Tuning a nanobody against OsmC

The target was the osmotically inducible protein OsmC from Flavobacteriales. The site lay largely on its strands, where aromatic side chains sit among charged ones, and extended to nearby helices and the loop at the end of the chain. The binder was a 126-residue nanobody. All structures and outcomes here came from a structure prediction model rather than from measurement, and real binding may differ.

The target sequence: MGKAGFGQKIKKNIFIAMQVKLTHKKEFHSSISNGRGHSISIDNNTDVNSKGPSPMELVLMGVAGCSSIGIVRILKQQKTYFNNLEIIVDGKTKNSHPKIFTEIHAKVYVSGDVDSKKFYRAVDLTFKKYCSVSLTFSESTKIFYYVFVNNKQIFN

The starting nanobody: QVQLVESGGGLVQPGGSLRLSCAASGSIIRFKDMGWYRQAPGKQRELVAHILYNDSTNYADSVKGRFTISRDNAKNTVYLQMNSLKPEDTAVYYCNEVELAPYSRDGKPVPSYSSWGQGTQVTVSS

Predicted structure:
């Protein structure tokens, strides 16, 4: 059952995009909001009285957050219970300006009665397919991951 | 750039004790997995003990019950307390971030390379 009209013509591209707004506060301190009731502070990494993370730290926070969401989603689909999940994300930059990330290393630690093979697959699938933040990086930034179950590194 | 300086080695009799220190500068070790390694003459470097970001520890079988790894985040320093030393413990001891075998995003294992300091010599003479 089709309705006449706009569905039979070339449609305009409609983009649904994420948007954030930065509001400068003082010096290098700013607030960034998403318009959905959430905000964070950012500041300069070199200020001892910094009011928030640096922009480069926000990139690493994005990797950690995105990877955790991907992992948790897959563990839920597997019906795999865990006690704790922690992710340590390190970024290595160029020695010369601009000091962009050349490597990002994600160490993923789960505790609990967790099957090691299922957990490895959840992490691997996340970084290979589902972590959009880490997948957004160009080939110039290499992404690495490590998998630990109950403080022991595991392998496929 | 992170610099790791090992110290505390020396000559000791069997059954003796030493405490090694690894002072880090240029980066905070708070969230890093740190390890002590040793290399005896003619042998490959081996992991002796490690301490993870959450202070969980693990030891090589040859040193369990005799060695204790610890971390002082305020001093940005990792320690190795070595008790009941044996001639077999004679080696140069190195501190480093734990050598782990990463996976690339495509799921392929990647060789890991580390740079090493000068270490600290421990000699247990019979």
């Amino acid at each position: 059952m089709g309705k006449a009209g706009f569905g039979q013509k070339i449609k305009k591209n409609i983009f649904i995009a994420m948007q954030v707004k930065l509001t400068h506060k003082k010096e290098f301190h700013s607030s960034i909001s998403n318009g959905r009731g959430h905000s964070i502070s950012i500041d300069n990494n070199t200020d001892v009285n910094s009011k928030g993370p640096s922009p480069m730290e926000l990139v690493l926070m994005g990797v950690a957050g995105c990877s955790s969401i991907g992992i948790v989603r897959i563990l839920k689909q597997q019906k795999t219970y865990f006690n704790n999940l922690e992710i340590i994300v390190d970024g290595k930059t160029k020695n010369s300006h601009p000091k962009i990330f050349t490597e990002i290393h994600a160490k993923v630690y789960v505790s609990g009665d967790v099957d090691s093979k299922k957990f490895y697959r959840a992490v691997d699938l996340t970084f290979k397919k589902y972590c959009s933040v880490s997948l957004t990086f160009s080939e110039s930034t290499k992404i690495f991951y490590y998998v630990f179950v109950n403080n022991k590194q595991i392998f496929n | 750039q992170v610099q790791l300086v090992e110290s505390g080695g020396g000559l000791v009799q069997p059954g003796g004790s030493l405490r090694l220190s690894c002072a880090a500068s240029g980066s905070i070790i708070r969230f890093k997995d740190m390890g002590w390694y040793r290399q005896a003459p003619g042998k490959q470097r081996e992991l002796v003990a490690h301490i993870l970001y959450n202070d969980s520890t693990n030891y090589a079988d040859s040193v369990k019950g005799r060695f204790t790894i610890s971390r002082d985040n305020a001093k940005n320093t990792v320690y190795l307390q070595m008790n009941s030393l044996k001639p077999e413990d004679t080696a140069v001891y190195y501190c480093n971030e734990v050598e782990l075998a990463p996976y690339s995003r495509d799921g392929k294992p990647v060789p890991s390379y580390s740079s090493w300091g000068q270490g600290t010599q421990v000699t247990v003479s019979s």

Numbering runs sequentially along each chain, not by an antibody scheme. At the start, the nanobody's CDR1 and CDR2 loops faced the target's E86, I88, Y109 and N151, while CDR3 ran along the target's strand from I143 to F148 and reached F155. Each step made one or two substitutions in the best design so far and was compared with it.

The first step was F31W, in CDR1. The resulting complex was predicted to be about as tight as the starting one. Both rings packed against the target's I88, so the larger tryptophan found no new partner. A hydrogen bond from the binder's S56 to the target's N151 disappeared at no apparent cost. F31 stayed.

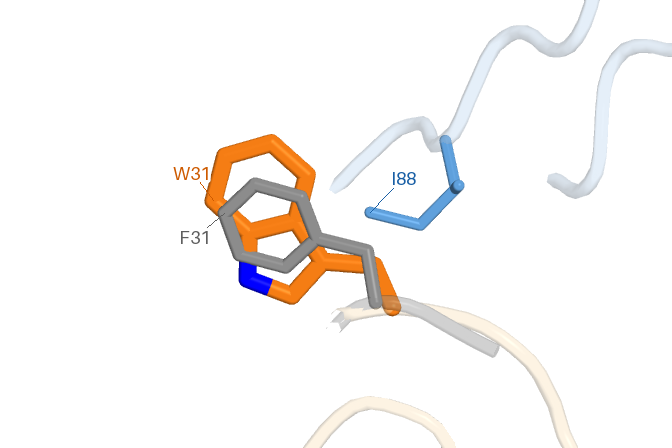
F31W beside the target's I88, with the old side chain in gray, the new one in orange and target residues in blue. The close-ups each come from a single predicted structure, whose polar contacts are dashed; a bond that most other predictions lack is treated as absent in the text.

Next came Y53I in CDR2 with Y103L in CDR3. The model marked this as probably a far worse binder and could not place it reliably on the target. Y53 had hydrogen-bonded to the target's E86 and lain against E86, I88 and Y109. Y103 had nestled among the target's Y120, Y145 and F155, with hydrogen bonds to the backbone of Y145 and N156. Smaller aliphatic side chains may not have covered these surfaces, though the blame could not be divided. Both tyrosines stayed.

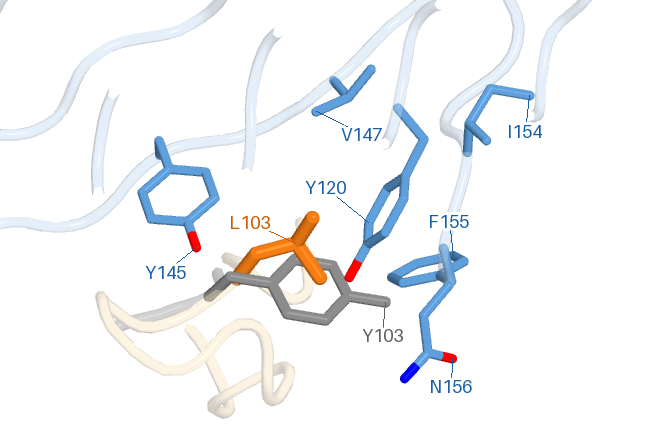
Y103L with the target's Y120, Y145, F155 and N156.

Y113S, late in CDR3, was a predicted gain for binding. Neither tyrosine nor serine made lasting contact with the target, so the contacts did not explain it. An effect on the loop's shape was one possibility. S113 was carried forward.

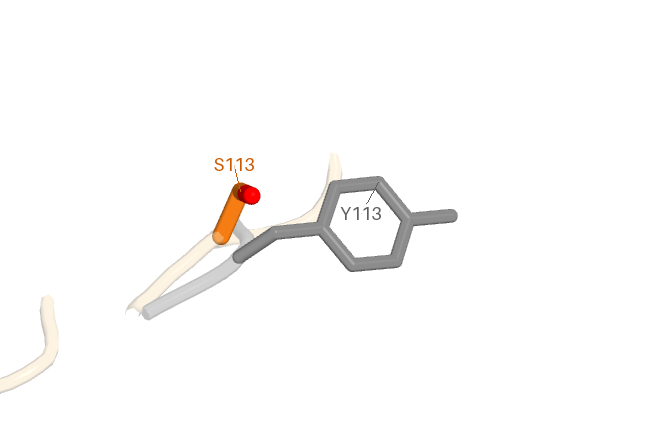
Y113S, with no target residue close enough to draw.

With S56A in CDR2 and L100F in CDR3, the complex was expected to be tighter than with the best design so far. Residue 56 traded its hydrogen bond to the target's N151 for simple packing. Residue 100 kept the target's Y146 and F148 and exchanged K107 for Q153, setting an aromatic ring beside aromatic partners. The binder's A101 also settled on the target's F155, while its R105 left F127 and I143 unpacked. This step alone could not apportion the credit, and both substitutions were kept.

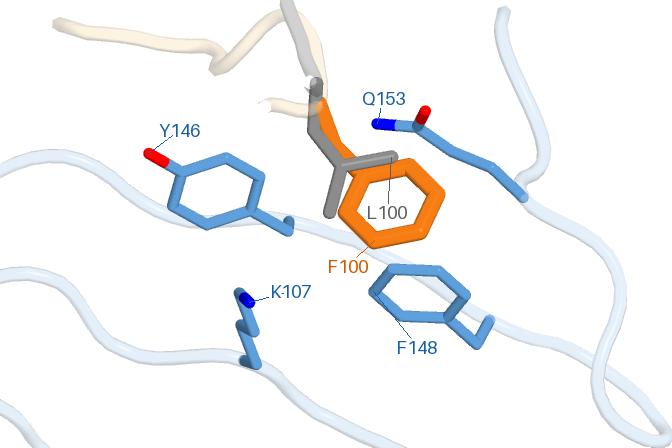
L100F among the target's K107, Y146, F148 and Q153.

P102G, in CDR3, came out of the model as probably a neutral change. Proline had rested on the target's F144 and Y146, whereas glycine only grazed Y145 and Y146. That suggested neither proline's packing nor its rigidity was essential. With nothing gained, P102 remained.

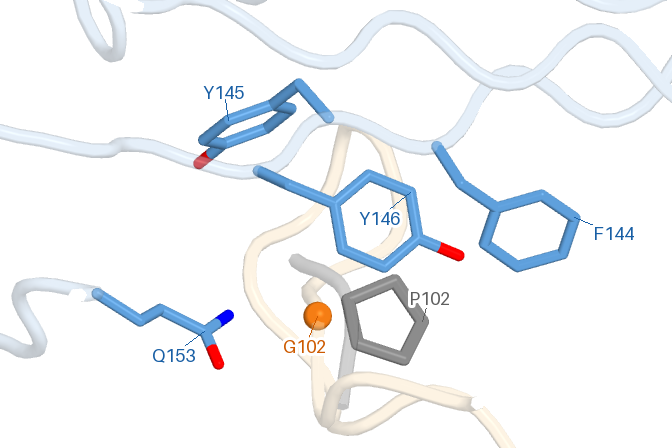
P102G near the target's F144, Y145 and Y146.

F100L, which restored the CDR3 leucine while leaving A56 in place, was a predicted loss for binding. Leucine still met the target's Y146 and F148, but returned to K107 and gave up Q153. The binder's A101 and S104 lost their packing on the target's F155 and F144, although R105 regained I143. This isolated a benefit of phenylalanine, plausibly because its broad, flat ring suited the aromatic patch. F100 stayed.

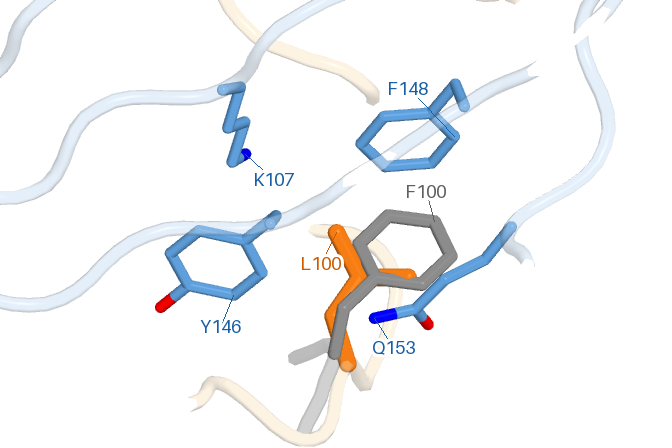
F100L among the target's K107, Y146, F148 and Q153.

The nanobody bearing P109L, in CDR3, was predicted to form a tighter complex. Proline had touched the target's F144, but leucine lay on F155, which the binder's A101 no longer covered. A longer hydrophobic side chain may have covered that ring better, or removing proline may have let the loop settle differently. L109 joined the best design so far.

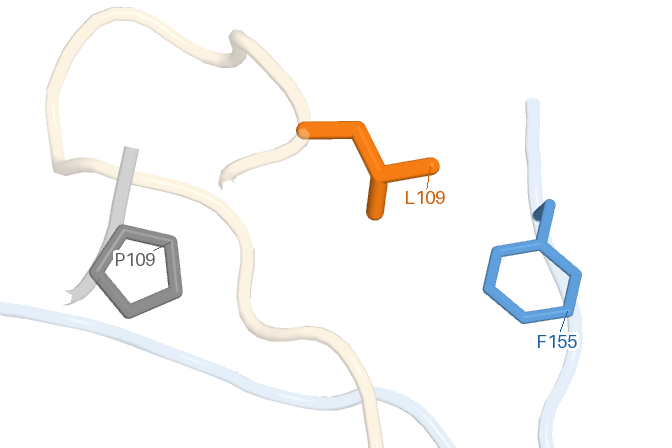
P109L and the target's F155, with the old binder laid onto the new pose.

The computed verdict on Y53F, in CDR2, was probably no real change. Removing the hydroxyl removed the hydrogen bond to the target's E86, but the ring still packed on E86, I88 and Y109. The hydroxyl therefore looked dispensable. Y53 was retained.

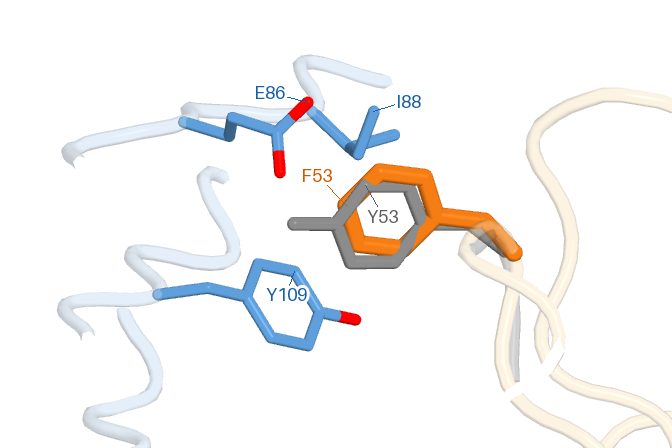
Y53F against the target's E86, I88 and Y109.

D33E in CDR1 with F100P in CDR3 was a large predicted loss for binding. By now the binder's D33 made both a salt bridge to the target's K107 and a hydrogen bond to Y109, and the longer glutamate kept only the latter. Proline at 100 touched the target's K107, Y146 and F148 but not Q153. The binder's N54 also lost its hydrogen bond to the target's N151, and an unfavorable pairing of the binder's E97 with the target's D90 went away. Either substitution could have done the damage, and neither was kept.

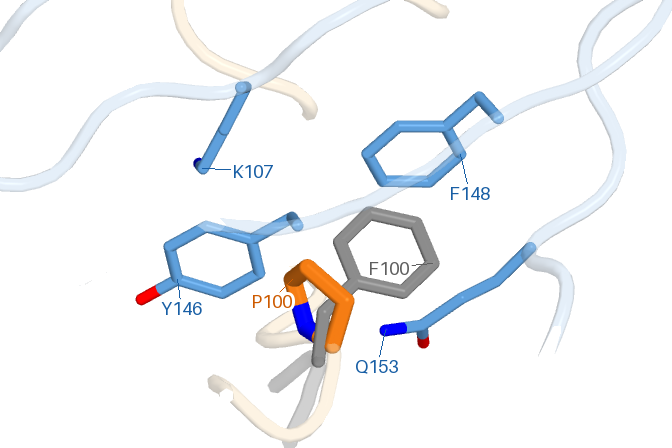
F100P among the target's K107, Y146, F148 and Q153.

With P102L in CDR3, the modelled complex was likely much looser. Leucine packed on the target's F144 and Y146 just as proline had, so the contacts offered no explanation. Since glycine had been tolerated, the trouble was probably something leucine introduced rather than the absence of proline. P102 stayed.

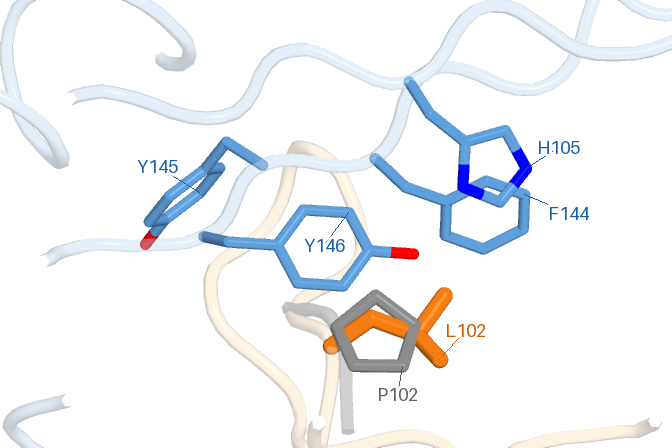
P102L with the target's H105, F144, Y145 and Y146.

F100W, in CDR3, was judged by the model to be probably neutral. Tryptophan kept the target's Y146, F148 and Q153 and added K107, while the binder's D33 lost its salt bridge to that lysine. The patch seemed to accept a larger aromatic, with the extra packing perhaps offsetting the lost charge pair. F100 remained.

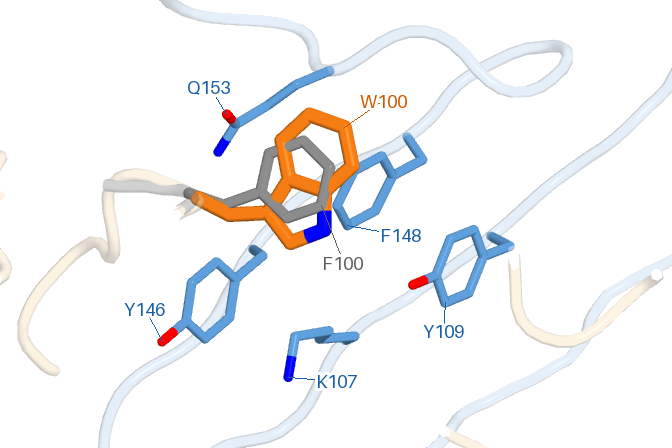
F100W with the target's K107, Y109, Y146, F148 and Q153.

F31L in CDR1 with Y103Q in CDR3 was expected to be a large loss for binding. Leucine still packed on the target's I88. Glutamine kept the packing and backbone bond with the target's Y145 and hydrogen-bonded to Y120, but lost F155 and N156. The binder's L109 also left F155 as A101 returned to it, and R105 shifted from the target's S138 to K128. Losing a ring from an aromatic cluster seemed the likelier cause, though Y103Q was not tested alone. Both substitutions were dropped.

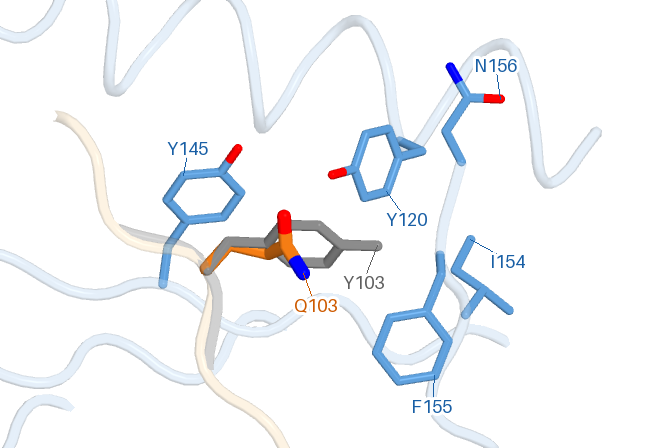
Y103Q with the target's Y120, Y145, F155 and N156.

The complex with P102R and S104R, both in CDR3, was predicted to be little different from that with the best design so far. R102 packed on the target's F144 and Y146 and reached H105, while R104 touched F144 as serine had. Neither formed a salt bridge. Arginine's flexible chain can lie along aromatic rings, and its tolerance at 102 argued against size alone explaining the leucine result. Neither substitution was adopted.

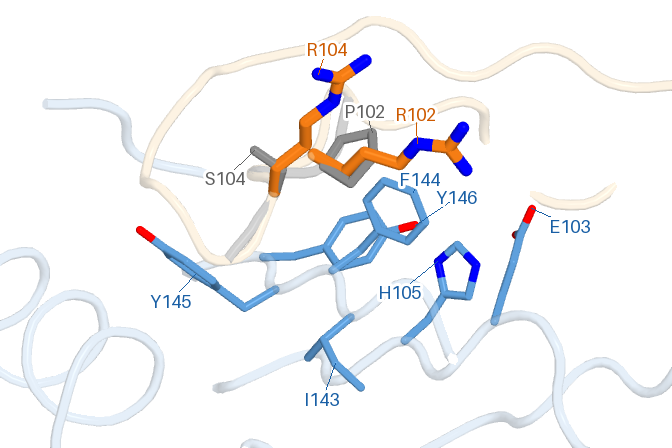
P102R and S104R near the target's H105, F144 and Y146.

L52D, in CDR2, was probably a worse binder according to the model. Leucine had packed on the target's N151, whereas aspartate found no stable partner. The binder's N54 switched its hydrogen bond from N151 to E86, and D33 let go of the target's K107 and Y109, with the binder's E97 taking over the lysine. Replacing a hydrophobic support with a charge appeared to unsettle the surrounding polar network. L52 stayed.

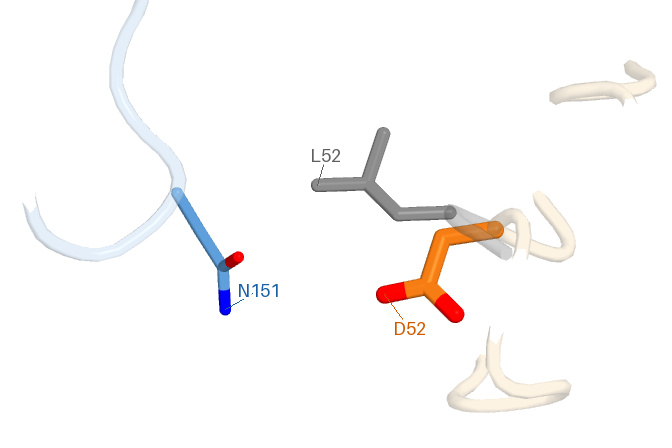
L52D beside the target's N151.

N54R, also in CDR2, was a large computed loss for binding. Asparagine had hydrogen-bonded to the target's N151, while arginine instead packed on E86 and formed a salt bridge with it. The new charge pair apparently could not replace a short amide suited to N151. N54 was kept.

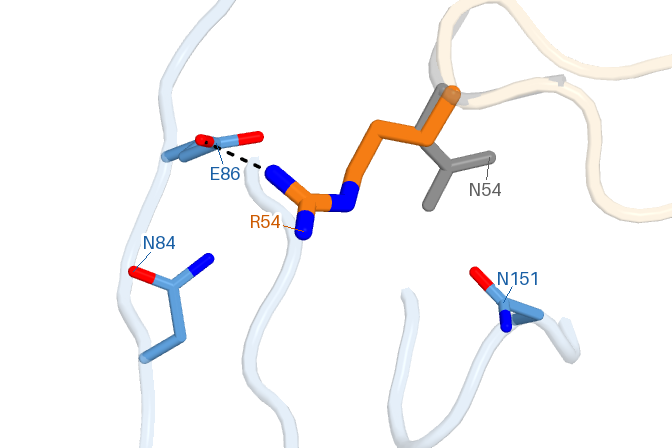
N54R with the target's N84, E86 and N151.

Combining L52I in CDR2 with S104R in CDR3 gave a complex expected to be much looser. Both residues kept their target partners, N151 and F144 respectively, and the binder's R105 gained a hydrogen bond to the backbone of the target's K128. However, N54 again lost its bond to N151. Because S104R had been tolerated alongside P102R, suspicion fell on isoleucine, whose branch near the backbone may have disturbed CDR2, but this pairing could not prove it. Neither was carried forward.

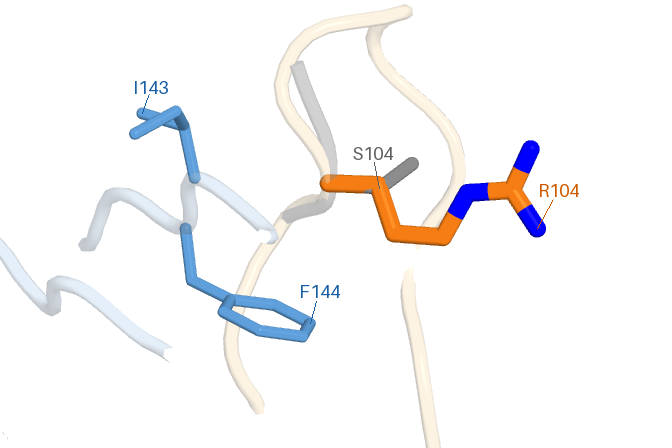
S104R beside the target's I143 and F144.

The model labelled D33Q, in CDR1, as probably a far worse binder. Glutamine kept the hydrogen bond to the target's Y109 but, being uncharged, lost the salt bridge to K107, and the binder's N54 lost N151 as well. Glutamate had shown the same contact losses, hinting that aspartate's short length mattered and that charge alone was not enough. D33 stayed.

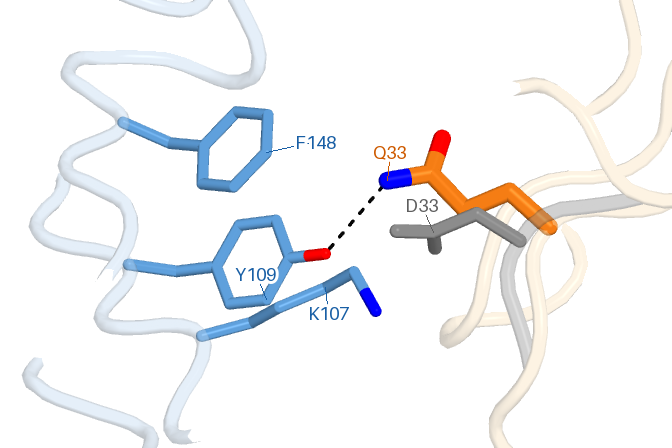
D33Q with the target's K107, Y109 and F148.

F100Y with P102W, both in CDR3, was a large predicted loss for binding. Tyrosine kept the target's Y146, F148 and Q153 and added K107, and tryptophan packed on F144 and Y146 as proline had. The binder's D33 lost its salt bridge, but that had also happened harmlessly with F100W. Tryptophan at 102 was a plausible culprit, given how leucine had fared, though the contacts did not settle it. Both were discarded.

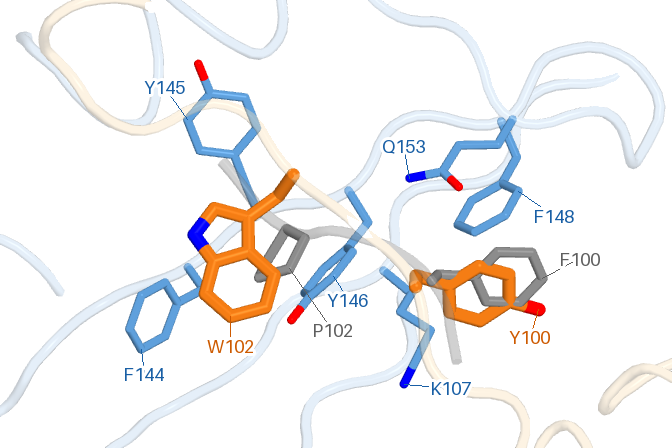
F100Y and P102W with the target's K107, F144, Y146, F148 and Q153.

The best design overall carried S56A, L100F, P109L and Y113S. It was predicted to bind far better than the start, with a confidently modelled interface that also included a salt bridge from the binder's K32 to the target's D90.

Its sequence: QVQLVESGGGLVQPGGSLRLSCAASGSIIRFKDMGWYRQAPGKQRELVAHILYNDATNYADSVKGRFTISRDNAKNTVYLQMNSLKPEDTAVYYCNEVEFAPYSRDGKLVPSSSSWGQGTQVTVSS

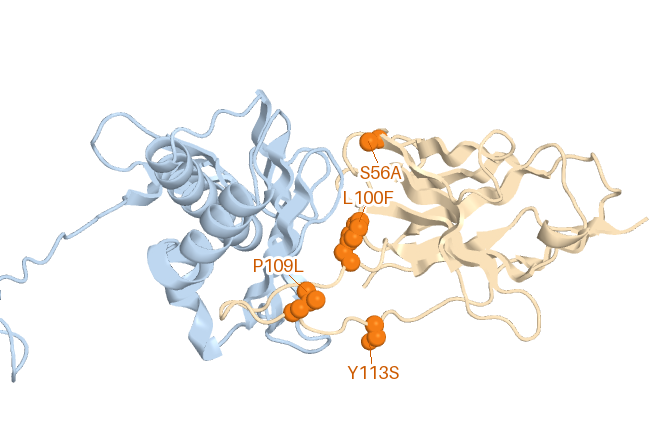
The final complex, with the target in pale blue, the binder in pale orange and side chains that differ from the start as orange spheres.

For this target, the predictions favored a CDR3 that covered the aromatic surface, with binder residues 103 and 105 bonded backbone to backbone with the target's Y145 and I143. They preferred phenylalanine or tryptophan at binder position 100 against the target's Y146, F148 and Q153, leucine at 109 against F155, and serine over tyrosine at 113, away from the interface. Tyrosine at 103, among the target's Y120, Y145 and F155, looked worth keeping, although it was only replaced in paired substitutions. Position 102 accepted proline, glycine or, in a pair, arginine, while leucine and possibly tryptophan were best avoided.

In CDR1 and CDR2, the predictions favored aspartate at binder position 33 for the target's K107 and Y109, and leucine at 52 with asparagine at 54 for N151. Either aromatic tried at 31 or 53 served beside the target's I88, and alanine at 56 was compatible with the gains. The things to avoid were a new charge at 52 or 54, a longer side chain at 33, and disturbing the hydrogen bond from the binder's N54 to the target's N151, since every variant that lost it was predicted to bind worse.